Side-chain changes in a minibinder against a type II secretion system protein E domain

The target was a bacterial type II secretion system protein E domain-containing protein: MVGEIRDLETAEIAVQASLTGHLVLSTLHTNTAIGAVTRLQDMGVEPFLLSSSLLAVMAQRLVRLLCLECREPYQPGDAERERLGLTDENVQLYRARGCEHCNMTGYRGRTGIYELIEIGEALREAIHDGQGEQSLFRLAREQSPGIDADGRRRIISGETSLEEVLRVTAVN

The starting design was a 74-residue minibinder: HLPVEIFFDPEGFDREGGHMPILIFYDPAEVAGSESRLNDEIIEAVVEFVEEVLRENGATDVDTSGLDEFLRSR

Computed backbone of the complex, before any changes:
């Protein structure tokens, strides 16, 4: 495991390795999973090479886990229900409180929330055509849920708080 | 068994937010006809990669047990 993709030469090596039967795992400095695709395009990777070699893009954000000793159950209000798309009247959420087991933070440990975008035919064609980030993002959301959906799942399960997911998924 | 090349940028890892966009390159012909494009070997490699990145960056308080299920439940 090794170098970084910071320039076209390194990006083309990754593409060529994949086309010779290697699985290539790489990271980039971008805010979103789709942003990594447009970053490679901006570096000058030929659209055909990118569209023929990129299998998927995944994003990870870390959220703090609620302290199981002191997390506080509550019924979400109307604004929270709307934001989370909750239709079940019996949904119970949790929020941080703070105790000696968590050093009064309300949280212990962290976990990842994820999104996965498989580069299927529609996205492959859009990448081949050199379409911009907004177009690629729209296509991705039509095919797969975003990272906020995985965050929603963790909120509903009581593993983390709405506040934590908002902290890592809010657009700045 | 599966030949894997890894390109990781440690300066891009945001320890407090854990932001880590991961690109997966593989010949789509090698996974054609499968139920999912991410087969067992690719999933295992991705999980190992994420765990290694977290370990090397000192993020030892992170529970990654949900990642495998996330990748397989698609």
């Amino acid at each position: 495991m090794v170098g970084e993709i910071r320039d076209l030469e390194t990006a083309e090596i990754a593409v060529q390795a994949s086309l010779t039967g290697h699985l290539v795992l790489s990271t980039l400095h971008t805010n979103t999973a789709i942003g990594a695709v447009t970053r490679l395009q901006d570096m000058g990777v030929e659209p055909f090479l990118l569209s023929s070699s990129l299998l998927a893009v995944m994003a990870q954000r870390l959220v703090r886990l609620l302290c199981l000793e002191c997390r506080e159950p509550y019924q979400p209000g109307d604004a929270e229900r709307e934001r989370l798309g909750l239709t079940d009247e019996n949904v119970q959420l949790y929020r941080a409180r703070g105790c000696e087991h968590c050093n009064m933070t309300g949280y212990r440990g962290r976990t990842g929330i994820y999104e996965l975008i498989e580069i299927g035919e529609a996205l492959r064609e859009a990448i081949h055509d050199g379409q911009g980030e907004q177009s690629l993002f729209r296509l991705a959301r039509e095919q797969s849920p975003g990272i906020d959906a995985d965050g929603r799942r963790r909120i509903i399960s009581g593993e983390t708080s709405l506040e934590e997911v908002l902290r890592v998924t809010a657009v700045n | 068994h599966l030949p894997v090349e890894i390109f990781f940028d440690p300066e891009g890892f945001d320890r407090e937010g854990g932001h880590m966009p991961i690109l997966i390159f593989y010949d789509p012909a090698e996974v054609a006809g499968s139920e999912s494009r991410l087969n067992d070997e690719i999933i295992e490699a991705v999980v190992e990669f994420v765990e290694e990145v977290l370990r090397e960056n000192g993020a030892t308080d992170v529970d990654t047990s949900g990642l495998d299920e996330f990748l397989r439940s698609r």

The site centred on the target's largely hydrophobic strands Leu23 to Leu28 and Leu55 to Leu62. The binder's two strands formed backbone hydrogen bonds with them, while its later loops and second helix reached target Arg110, Tyr114 and Leu116. All structures and binding changes described here were predicted by computation, and none was measured.

Each variant was made from the best design so far, called the reference, and compared with it.

Changing binder serine 36 to isoleucine left predicted binding about the same. This loop serine only grazed target Glu118, and isoleucine merely brushed target Leu55, Ile119 and Arg124. The starting design remained the reference.

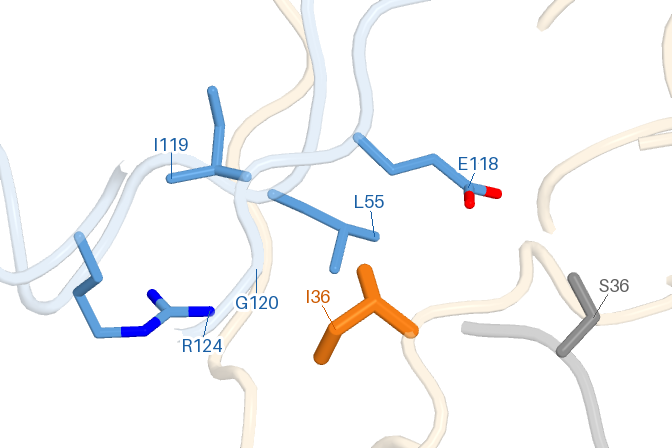
Serine 36 (gray) to isoleucine (orange) near target Leu55, Glu118 and Arg124 (blue), with the old binder overlaid on the new pose. In every panel, a dashed line is a polar contact in that particular model; some don't hold up in repeat predictions, and the text doesn't count them.

Proline 21 to isoleucine, together with phenylalanine 25 to glutamine, gave a better predicted binder. Both lay in the binder's second strand. Proline had made only glancing contacts, whereas isoleucine formed a backbone hydrogen bond with target Leu28 and packed against Thr32, Ala33 and Ala59. Proline lacks an amide hydrogen, so replacing it plausibly improved strand pairing. Glutamine gave up the ring's packing against target Val15, Val24 and Leu40 but added a hydrogen bond to Ser53. Neither change could be credited alone, and both entered the reference.

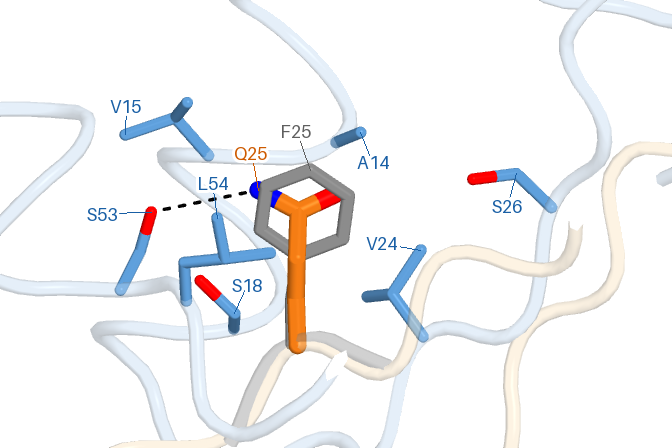
Phenylalanine 25 to glutamine among target Val15, Val24, Ser53 and Leu54.

Phenylalanine 8 to isoleucine, in the first strand, was predicted to stabilize the complex. The backbone bond to target Gly3 persisted and the ring's contact with Thr27 disappeared, while binder Phe13 now rested against target Leu62. The beta-branched isoleucine may have suited the strand or let the following loop settle. The change was kept.

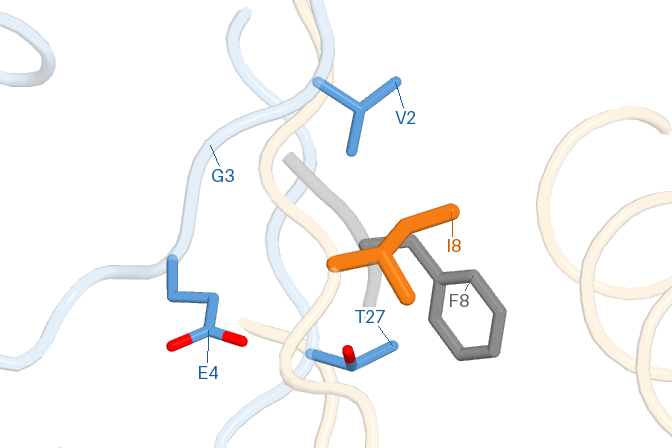
Phenylalanine 8 to isoleucine beside target Gly3 and Thr27.

A variant combining aspartate 9 to methionine with isoleucine 24 to methionine was predicted to bind far more weakly. Loop position 9 lost a salt bridge to target Arg6 and a hydrogen bond to Thr27, though it also shed a like-charge approach to Glu4. Strand position 24 exchanged backbone bonds with target Leu55 and Ala56 for one with Val24, and its packing moved to Ala14, Ser53 and Leu54, suggesting a shifted strand. Either change could have been responsible, and neither was kept.

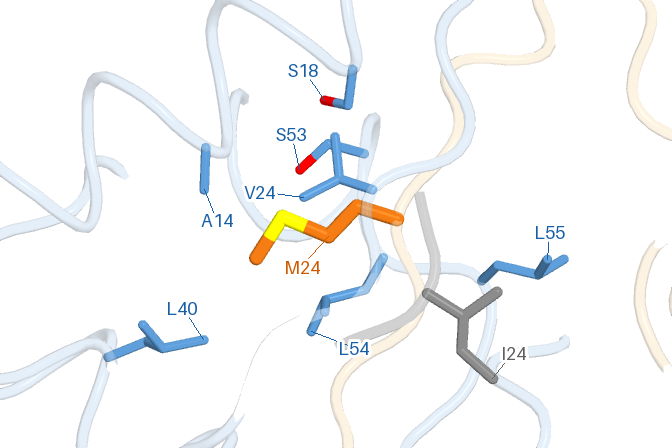
Isoleucine 24 to methionine near target Ala14, Val24 and Leu54, with the old binder overlaid on the new pose.

With glycine 17 changed to threonine, the design was predicted to bind more tightly. This loop residue retained its backbone bond to target Leu62 and gained packing against Val168, and binder Asp9 gained a hydrogen bond to the backbone of target His29. Threonine probably supplied nonpolar surface that glycine lacked, and may have stiffened the loop. This became the reference.

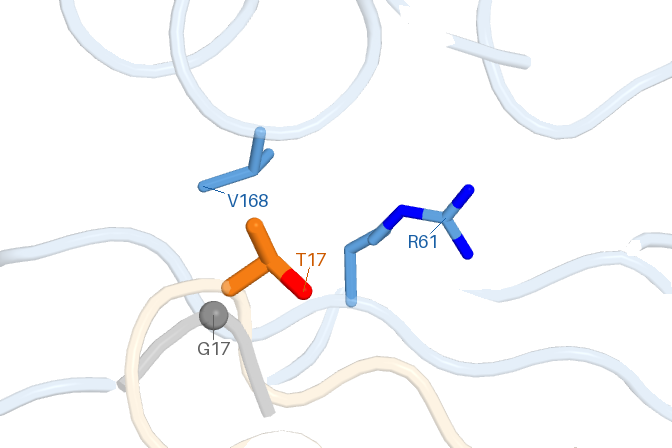
Glycine 17 to threonine near target Arg61 and Val168.

Phenylalanine 7 to asparagine made little difference to predicted binding and was not adopted. The smaller first-strand residue lost packing against target Gly3, Glu4, Ala14 and Val24, but kept the backbone bonds to Leu25 and Thr27. A new hydrogen bond to target Ser26 may have offset the loss.

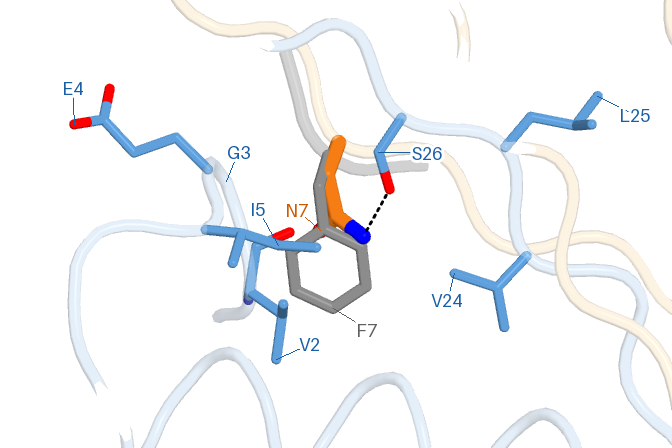
Phenylalanine 7 to asparagine among target Val2, Ile5 and Ser26.

Glutamate 16 to aspartate, paired with isoleucine 42 to methionine, was predicted to bind about as well as the reference. Either loop acid made a backbone-mediated hydrogen bond to target Arg167. In the first helix, methionine reached target Leu55 as well as Leu23, without evident benefit. Both changes were dropped.

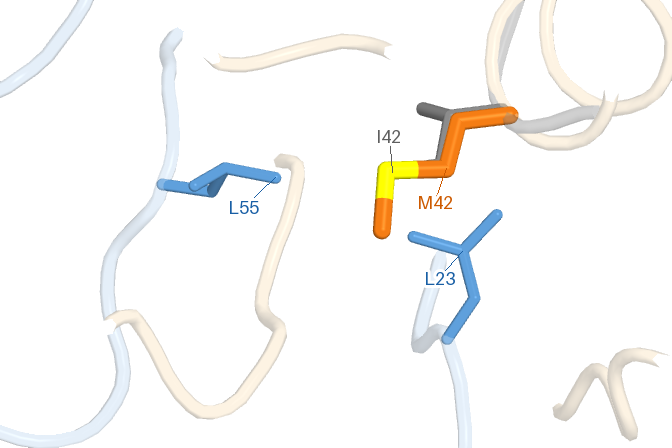
Isoleucine 42 to methionine beside target Leu23 and Leu55.

Predicted binding held level when glutamine 25 was changed to leucine. Leucine lost the hydrogen bond to target Ser53 but added packing against Ala14, Val15 and Val24, with backbone pairing intact. Polar and nonpolar contacts apparently traded evenly here, and glutamine stayed.

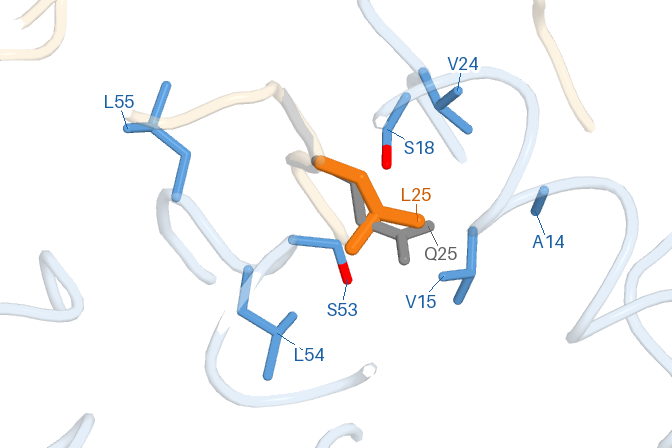
Glutamine 25 to leucine among target Ala14, Val15, Val24 and Ser53.

Methionine 20 to alanine was predicted neither to stabilize nor to destabilize the complex appreciably. Shortening this second-strand side chain removed packing against target Thr27 and Gln60 but spared the backbone bond to Gln60, which may have been the more useful contact. The reference kept methionine.

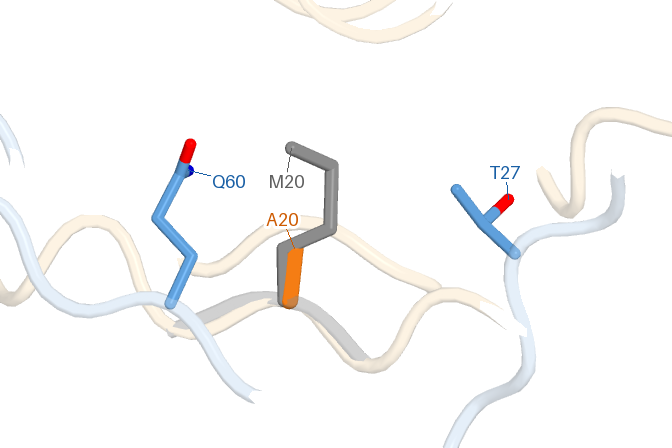
Methionine 20 to alanine beside target Thr27 and Gln60.

Serine 36 to lysine yielded a comparable predicted binder and was set aside. Although serine had lain just within reach of target Glu118, the positively charged lysine formed no salt bridge or other lasting contact.

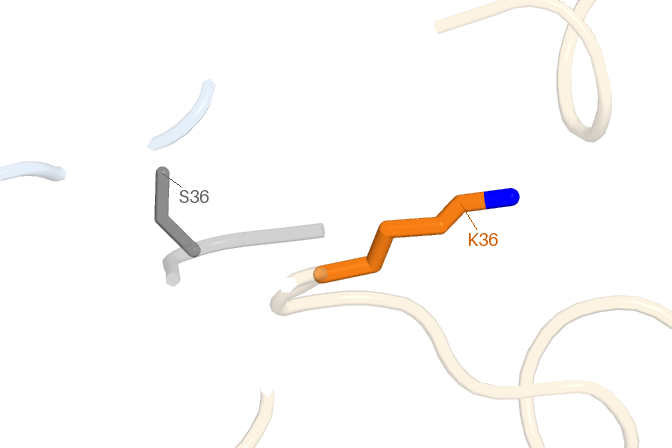
Serine 36 to lysine, with the old binder overlaid on the new pose and no target residue near enough to draw.

Changing serine 36 to alanine had little predicted effect. The faint contact with target Glu118 vanished, suggesting that this loop side chain contributed little. Binder Asp9 gained a salt bridge to target Arg39, but the reference stood.

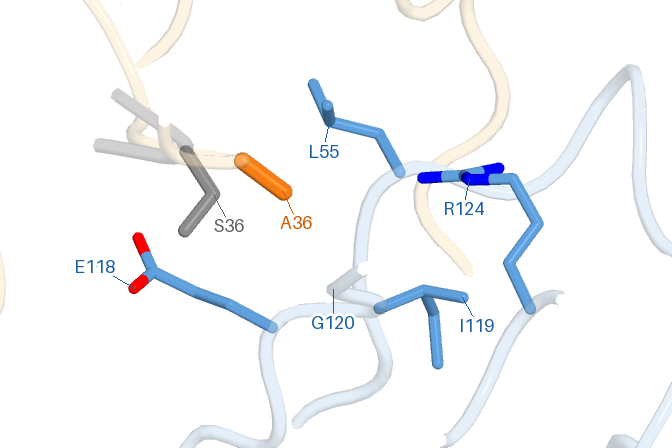
Serine 36 to alanine near target Leu55, Glu118 and Arg124.

Phenylalanine 13 to glycine produced a far poorer predicted binder and was rejected. The ring had lain against target Leu62, whereas glycine only skimmed His29. Nearby, binder Ile8 lost its backbone bond to target Gly3, and binder Asp9 its bond to target His29. The ring probably anchored this loop, and glycine's flexibility may have spread the disturbance into the first strand.

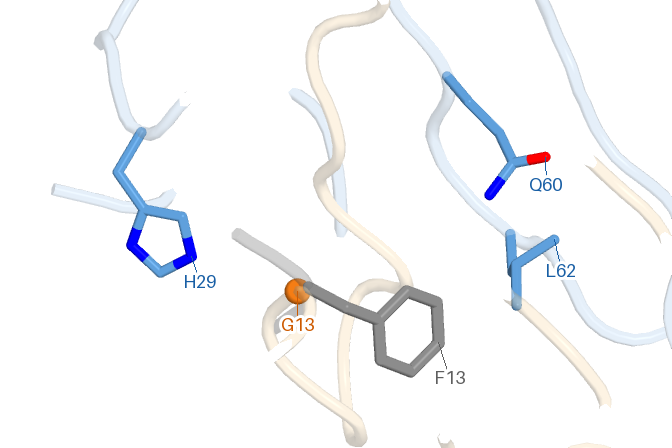
Phenylalanine 13 to glycine near target His29, Gln60 and Leu62.

Together, glutamate 5 to leucine and arginine 74 to valine left predicted binding essentially unchanged. Strand position 5 moved its packing from target His22 to Val2 while keeping backbone bonds to Leu23 and Leu25. At the binder's C terminus, valine touched target Leu116 as arginine had. Neither charge seemed essential, and neither change was retained.

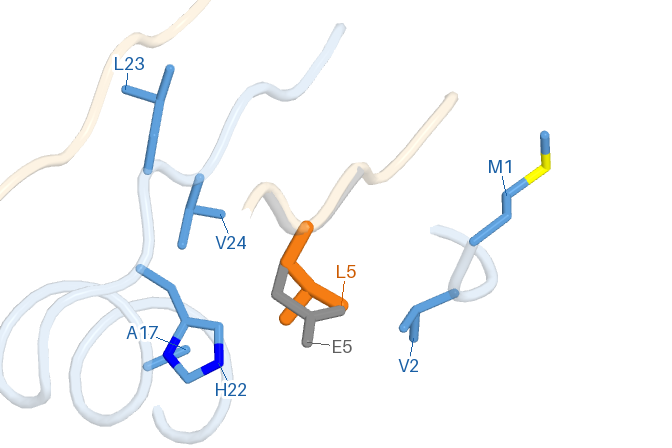
Glutamate 5 to leucine near target Val2, His22 and Leu23.

The variant with histidine 19 to lysine and phenylalanine 49 to leucine was predicted to bind much like the reference, which stayed in place. In the second strand, lysine kept packing against target Arg61 but lost the Asn31 contact and hydrogen bonds to Thr30 and Arg61. In the first helix, leucine touched target Leu25 but no longer Ser26 or Thr27. New bonds from binder Asp9 to target Thr27 and Arg39 may have compensated.

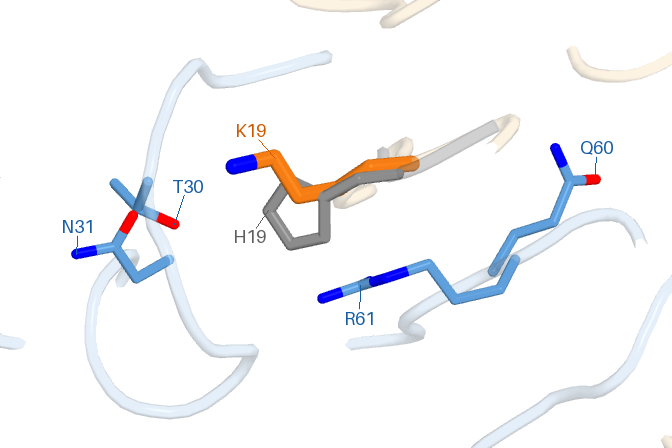
Histidine 19 to lysine beside target Thr30, Asn31 and Arg61.

Isoleucine 21 to histidine was predicted to bind neither better nor worse, so isoleucine remained. Histidine preserved the packing and the backbone bond to target Leu28, and added hydrogen bonds to Thr30, Thr32 and Arg61. These may only have repaid the cost of taking a polar ring out of water.

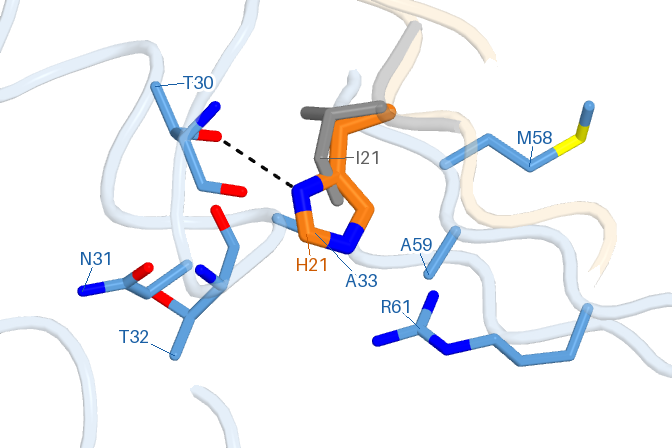
Isoleucine 21 to histidine among target Thr30, Thr32, Ala59 and Arg61.

Aspartate 63 to tyrosine brought no clear shift in predicted binding and was not carried forward. Both loop residues made backbone-mediated bonds to target Arg110 and Thr111. The ring added packing against target Leu65, and the contacts did not explain why this gave no advantage.

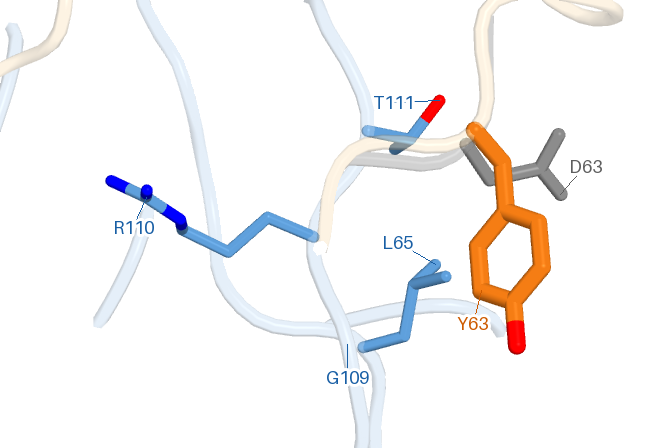
Aspartate 63 to tyrosine near target Leu65, Arg110 and Thr111.

The best design overall carried phenylalanine 8 to isoleucine, glycine 17 to threonine, proline 21 to isoleucine and phenylalanine 25 to glutamine. It was predicted to bind far better than the start, with a confidently modelled interface.

Its sequence was: HLPVEIFIDPEGFDRETGHMIILIQYDPAEVAGSESRLNDEIIEAVVEFVEEVLRENGATDVDTSGLDEFLRSR

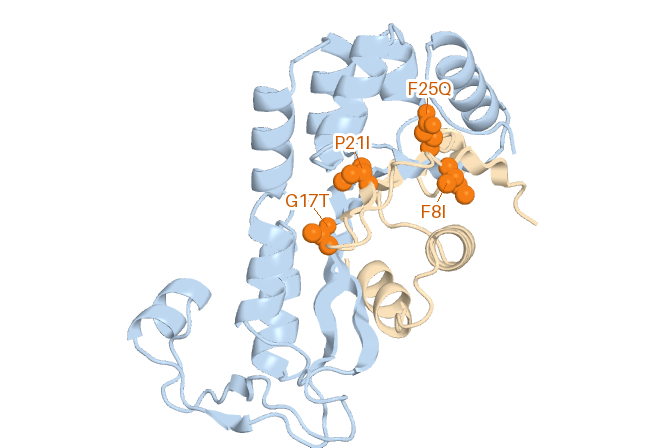
The whole final complex, with the target pale blue, the binder pale orange and side chains that differ from the start as orange spheres.

The predictions favored a binder that paired its backbone with the target's strands, chiefly through binder positions 5, 7 and 20 to 25, with hydrophobic support from binder Leu67, Phe70 and Leu71 near target Tyr114 and Leu116. They preferred isoleucine to phenylalanine at position 8, threonine to glycine at 17 beside target Val168, and a phenylalanine at 13 against target Leu62. Position 21 accepted isoleucine or histidine, both able to bond with the backbone of target Leu28, and position 25 accepted glutamine or leucine. The changes tried at binder positions 7, 20, 36 and 63 mattered little, so extra contacts alone did not ensure tighter predicted binding. The predictions argued against glycine at 13, against replacing binder Asp9 and Ile24 together with methionine and, less certainly, against proline at 21 within the pairing strand.